Student: The target is a bacterial DUF262 domain-containing protein, with this sequence: MATLQQELIVRGEQVERVFINYQDKKYVVNRQYQRKLIWTIEEKQNFIDSIIKGFPIPIILLAEPLGRKDGTLEIIDGMQRMNAIMSFISNDFSFNGFYFDLNTFATTKDLLDRGVIDQKMPLLDRSQCLAIASYPVPLSIYEAAERDSVEEVFRRSVQAN

The starting minibinder is: DYLLLSEDEKQLKKISAYQLIRFVKKNGFDINGSIEEFKKWLKENFDPSNPELVDFAVKAFEVAKELVLKKQ

The predicted pose of the binder on its target:
Amino acid sequence: MATLQQELIVRGEQVERVFINYQDKKYVVNRQYQRKLIWTIEEKQNFIDSIIKGFPIPIILLAEPLGRKDGTLEIIDGMQRMNAIMSFISNDFSFNGFYFDLNTFATTKDLLDRGVIDQKMPLLDRSQCLAIASYPVPLSIYEAAERDSVEEVFRRSVQAN
Amino acid sequence: DYLLLSEDEKQLKKISAYQLIRFVKKNGFDINGSIEEFKKWLKENFDPSNPELVDFAVKAFEVAKELVLKKQ
């Protein structure tokens, strides 16, 4: 007898949109579910290189907890990948000695204009900034069914890796 | 619980395999090529610097080949 189970839906979300949602607190970290962030700056830089080159990345697994109606999604797997992208856009580190150009899209320009983020120099070339901004991040949203919890999905995701 | 783990794991592997199939089609690699040819092609055309992403791609390619074989 097959059990009813919601299929995982994968959609590519451009980094620009992911950043907007991240700034709007749509993607939430629950420390009970996450490993500590252990990526070095070099590991983050190697990941950014892969994004610029259009290399495929593993799915970032998100969950919509049952009973929560505020539209937030908890990051179940892929926190290190998410952090690398978000922190590079925020000018937290350089790639090949260059920083993300905060004028690349409206949200980063707004953060710059409000003094929330300072632009560091020199600037990463415009075509590479656009390649990052338009990269389709594979997101899978797991809707917690009546029988599953966010904690249980996290355990399965970690074991599968 | 373990039934759910097994089903979710299968689904994630299948999704990764389709992601890889689309990647190789977009970039002109023949899915019927060997794993060794894929590794060489990947190095020559992308020069990837993240070994974990290379490992991900190779494992996804292995699953993709299995899916294609089962359809024959």

Tutor: Every structure and binding outcome here is a computed prediction, and none is measured.

Student: The first step makes L5Y and Q11I in the binder's helix 1. What happens?

Tutor: L5 rests against target R156, and Q11 against target L8. The pair is predicted to be tolerated, with no gain, so the starting design remains the running best. The binder shifts, Y5 still meets R156, and I11 only grazes L8. The larger ring apparently finds nothing that leucine misses.

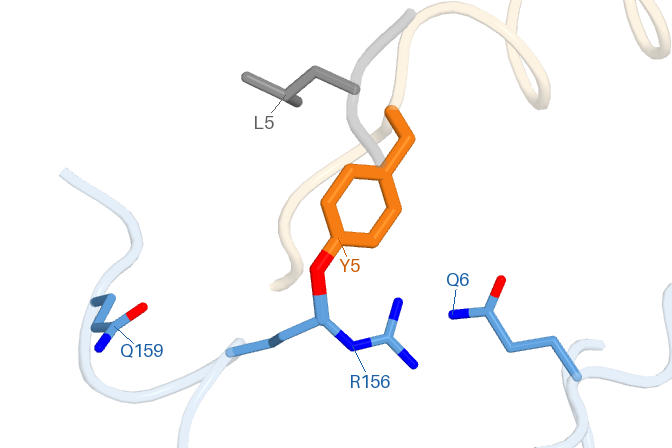
L5Y near target Q6, R156 and Q159, with the old side chain gray, the new one orange and target residues blue. Here and below, any dashes link polar atoms that lie close in one sampled model; a bond that most other predictions lack is treated as absent in the text.

Student: What about L5K with S49A?

Tutor: Besides L5's contact with target R156, this involves binder loop residue S49, which hydrogen-bonds to target N46 and D49. Predicted binding is about the same, and neither mutation is kept. K5 has no lasting contact, while A49 touches N46 without the hydrogen bonds, suggesting that the lost interactions contribute little at this stage.

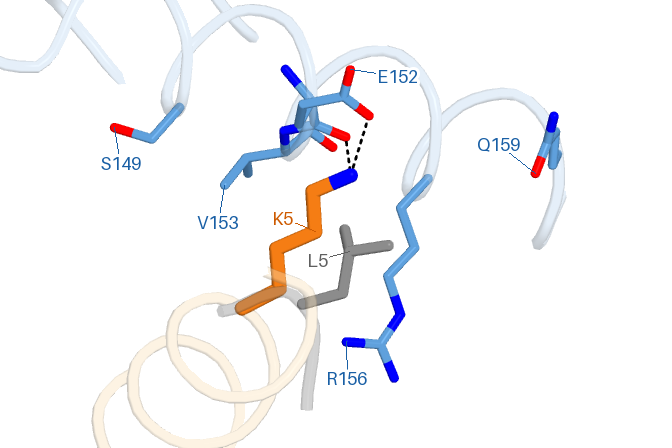
L5K with target E152, V153 and R156.

Student: And S49Y with F56I?

Tutor: S49 has those same hydrogen bonds, and F56, in binder helix 3, lies on target P56, I57 and P58. This step is predicted to impair binding severely and is discarded. The binder can no longer be placed reliably. Tyrosine may crowd the loop, or isoleucine may cover the prolines less well than a flat ring, but the two effects cannot be separated.

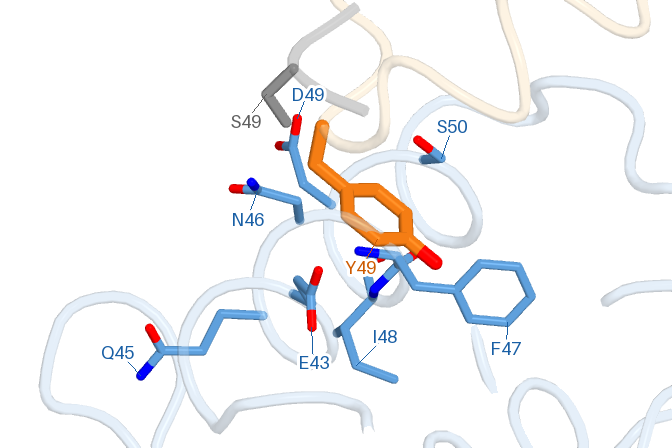
S49Y laid onto the earlier design's pose, near target N46, D49 and S50.

Student: How do S16Q and D47S fare?

Tutor: S16, in helix 1, has no regular partner, while the backbone of loop residue D47 hydrogen-bonds to target K53. Together they are predicted to improve binding, giving a new running best. Neither new residue holds onto the target, but the binder repositions: its I15 reaches target R11, its Q19 target P138, and its R22 target P136, while its F46 loses a backbone bond to K53. The benefit seems indirect, and neither mutation can claim it alone.

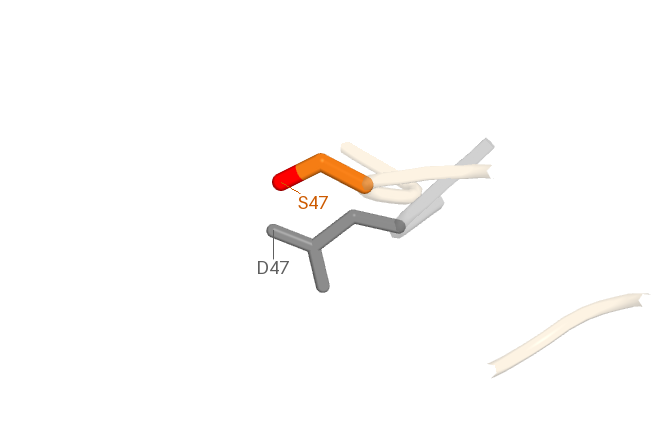
D47S, with the old binder laid onto the new pose and no target residue close enough to draw.

Student: What does S49T do on that background?

Tutor: Here binder S49 touches and hydrogen-bonds to target N46. The mutation is predicted to be advantageous and is carried forward. T49 still sits against N46, bonds to it through the backbone, and adds a hydrogen bond to target D49. Threonine keeps serine's hydroxyl, and its branched side chain may steady the loop beside these polar partners.

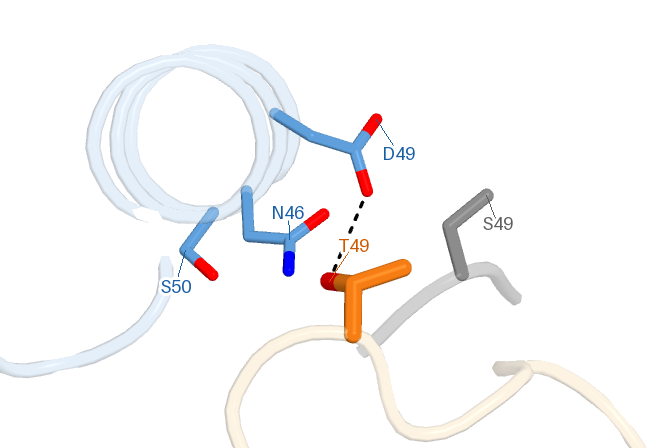
S49T with target N46, D49 and S50.

Student: Next come L4Y and K26R, both in helix 1.

Tutor: L4 has no consistent contact, whereas K26 lies against target K53 and G54. The combination is predicted to be very damaging, so it is dropped. Neither replacement engages the target, and the binder moves, losing the bond from its Q19 to the target I57 backbone and the hold of its T49 on target N46. Arginine keeps the charge, so its broader shape may be the problem, although the tyrosine could also be responsible.

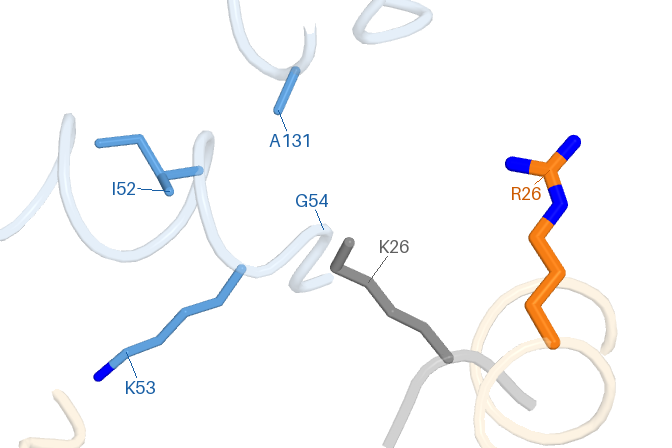
K26R near target I52, K53 and G54.

Student: What follows from Q19T and R22M?

Tutor: Binder Q19 touches target P56 and P138 and bonds to the I57 backbone, and binder R22 leans on target P136. Predicted binding falls sharply, and the running best stands. T19 just brushes P56, M22 has no stable partner, and the shifted binder trades helix 1 contacts around target K53 and G54 for others, including loop bonds to K53. The shorter side chains plausibly lack the reach for this proline-rich surface.

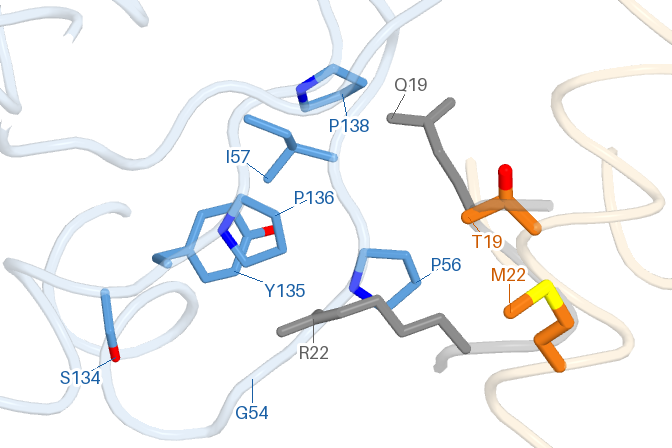
Q19T and R22M with target P56, I57, P136 and P138.

Student: And V68G, toward the end of helix 3?

Tutor: V68 makes no sustained contact with the target. The mutation is predicted to be neutral and is not adopted. Glycine makes none either, so this position probably matters little to the interface.

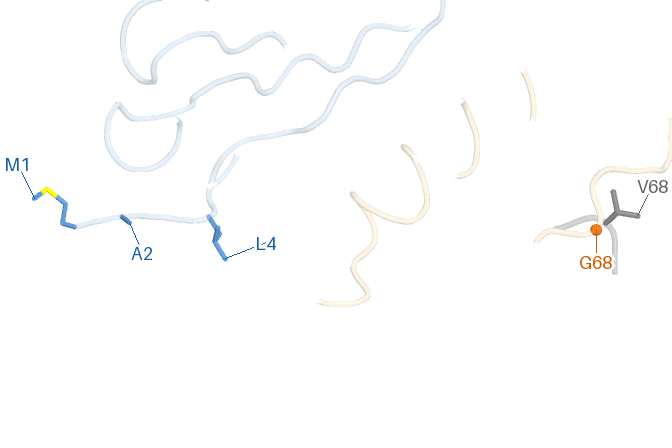
V68G with target M1, A2 and L4.

Student: What about K13A in helix 1?

Tutor: K13 also lacks a regular target partner. The mutation is predicted to impair binding greatly, so lysine stays. A13 has no partner either; binder T49 loses its backbone bond to target N46, while binder L53 gains contacts with target F55 and P58. These changes do not explain so large a drop.

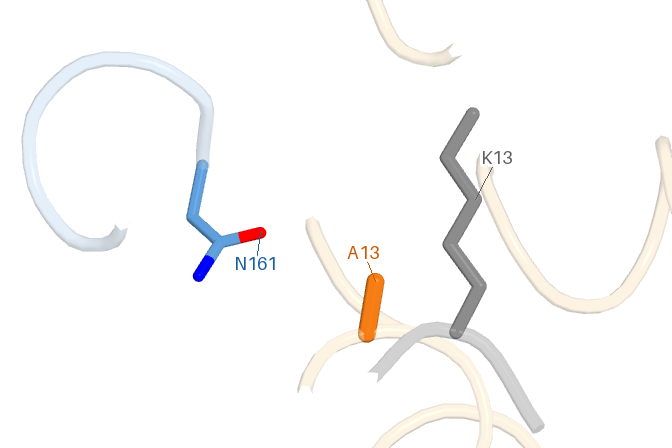
K13A near target N161.

Student: Suppose the step is R22A with K26Q.

Tutor: R22 meets target P136, and K26 meets target K53 and G54. A large loss of binding is predicted, and both mutations are set aside. Neither new residue keeps those contacts. The binder settles differently, gaining some contacts elsewhere but losing the bond from its N27 to the K53 backbone. The long stems of arginine and lysine may serve as packing surfaces, though neither position is changed alone.

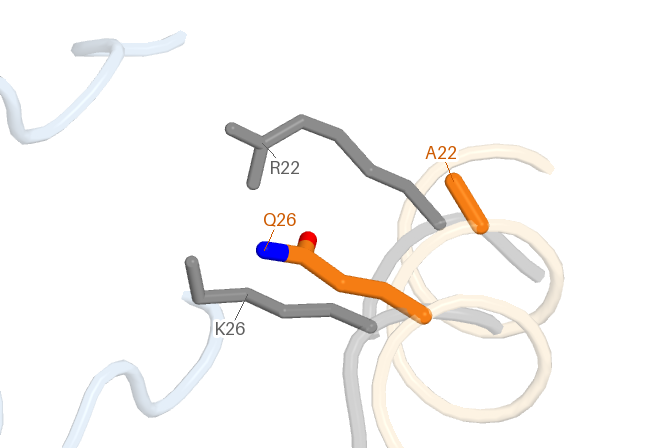
K26Q and R22A, with the old binder laid onto the new pose and no target residue within drawing range.

Student: How about I15K and I21S?

Tutor: In helix 1, I15 sits on target V10 and P138, while I21 has no persistent target contact. They are predicted to be strongly damaging and are not retained. K15 lies against target L8 and V10, and the binder shifts so that its R22, F23 and K26 each lose a contact. A charge probably suits this nonpolar patch poorly, and serine might also weaken the helix.

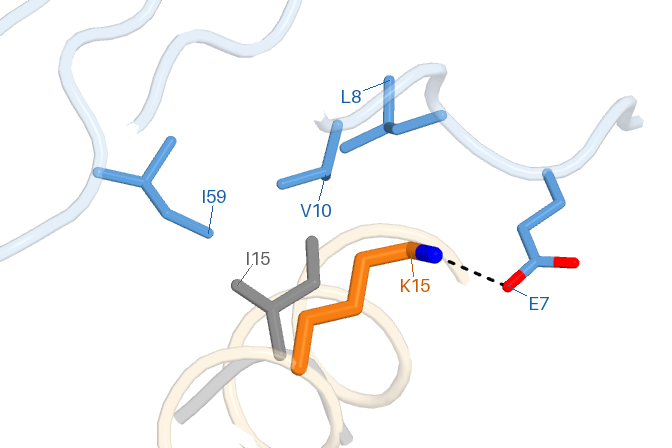
I15K with target L8, V10 and I59, the old binder laid onto the new pose.

Student: What does L53H do by itself?

Tutor: L53, in binder helix 3, nestles against target F47 and I57. Histidine is predicted to impair binding drastically, so leucine remains. No dependable arrangement of the complex emerges. The likely reason is that a polar ring substitutes poorly for leucine between hydrophobic side chains.

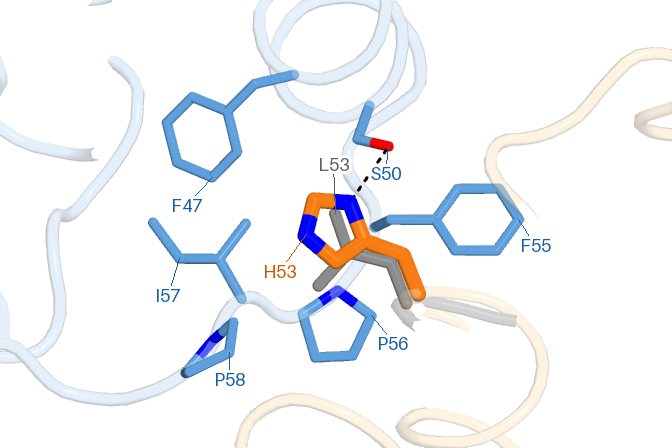
L53H among target F47, F55, I57 and P58.

Student: And Y18I, back in helix 1?

Tutor: Y18 only skims target P136. The prediction is a steep decline in binding, leaving the running best unchanged. I18 has no firm contact, the binder moves, and its Q19 leaves target P138. An aromatic ring here may help position the helix more than its light contact suggests.

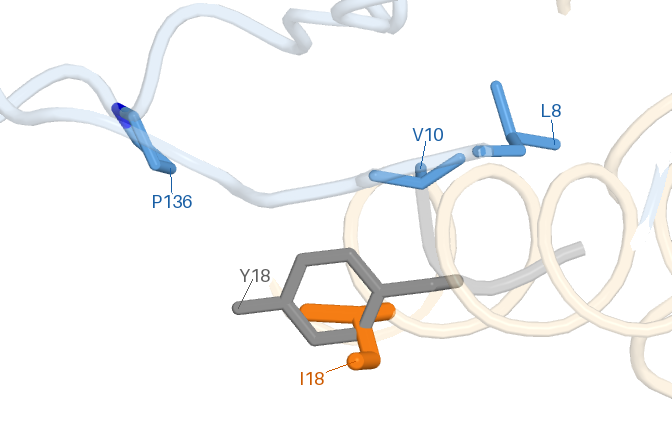
Y18I with target L8, V10 and P136.

Student: What happens with D8Y and Y18F?

Tutor: D8, also in helix 1, makes glancing contact with target Y142 and V153, as Y18 does with P136. This pair is predicted to improve binding and joins the running best. Y8 fits against target L8, V10, S140, V153 and S157, hydrogen-bonding to both serines, and F18 rests on P136. Binder Q16 also gains a bond to the target A160 backbone. Tyrosine seems suited to a site mixing nonpolar groups with hydroxyls, while phenylalanine preserves the ring that isoleucine lacks. Their separate contributions are unknown.

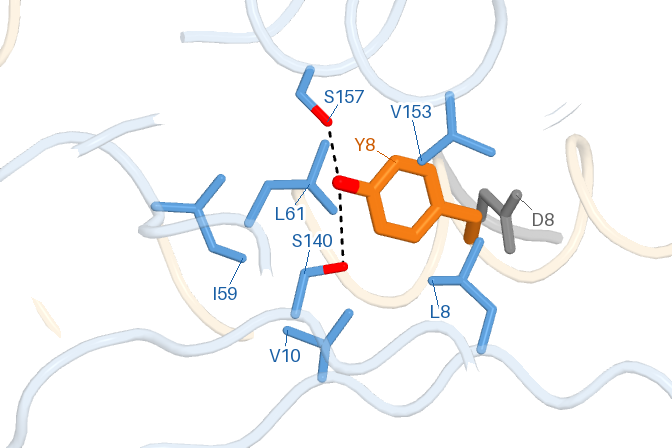
D8Y with target L8, V10, S140, V153 and S157.

Student: How does the design respond to F23I and F56M?

Tutor: F23, in helix 1, covers target G54, F55 and P56, and binder F56 covers target P56, I57, P58 and N161. The step is predicted to be highly damaging and is rejected. The binder's placement becomes too uncertain to read contacts from. Both steps that remove F56 fare badly, which hints that this stretch favors aromatic rings, but each includes a second mutation.

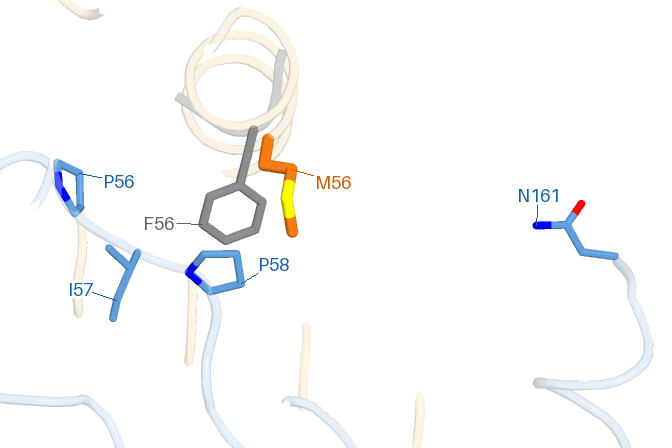
F56M with target P56, I57, P58 and N161.

Student: And Q19M with K59Y?

Tutor: Q19 still touches target P56 and P138 and bonds to the I57 backbone, while K59, in helix 3, grazes target N161. These mutations are predicted to be tolerated without benefit, and are not kept. M19 contacts target P56, Y135 and P138, Y59 has no settled partner, and binder Y8 and Q16 each lose a hydrogen bond. Compared with threonine, methionine preserves reach, so its packing may offset the missing bonds.

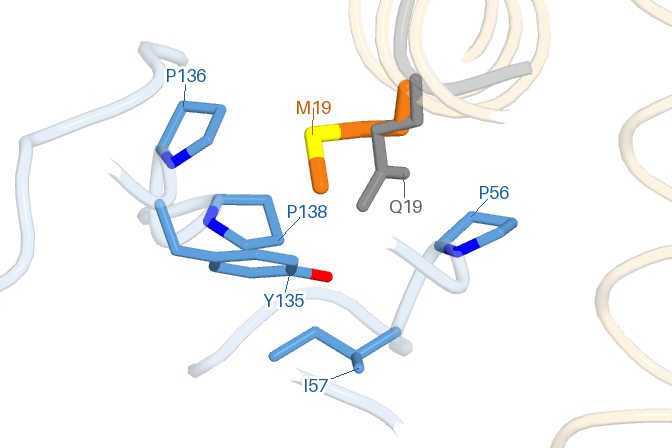
Q19M with target P56, I57, Y135 and P138.

Student: Which design comes out best overall?

Tutor: The one carrying D8Y, S16Q, Y18F, D47S and S49T. It has a confidently modelled interface and is predicted to bind far better than the start. Its sequence is: DYLLLSEYEKQLKKIQAFQLIRFVKKNGFDINGSIEEFKKWLKENFSPTNPELVDFAVKAFEVAKELVLKKQ

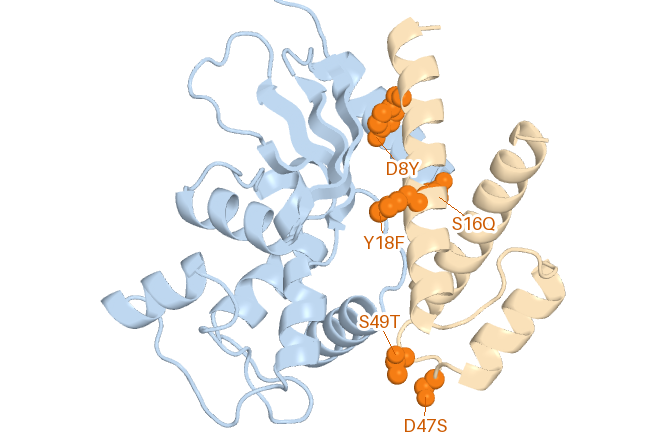
The whole final complex, with the target pale blue, the binder pale orange and side chains that differ from the start as orange spheres.

Student: So what does this target want from a binder?

Tutor: The predictions favor nonpolar packing edged with hydrogen bonds. Along binder helix 1, that means tyrosine at 8 reaching target S140 and S157, a hydrophobic residue at 15 against target V10 and P138, an aromatic ring at 18 beside target P136, and a long side chain, glutamine or methionine, at 19. They also favor keeping binder F23, L53 and F56 over target F47 and the stretch from G54 to P58. In the binder loop, threonine is preferred to serine at 49, although it is not among the final design's contacts, and Q16 with S47 is favored as a pair.

The clearest mutations to avoid, each predicted to be damaging alone, are L53H, Y18I and K13A, even though K13 has no lasting target contact. Paired mutations argue, less decisively, against a charge at binder position 15, a short residue at 19, a bulky one at 49, and replacing R22, K26 or the rings at 23 and 56.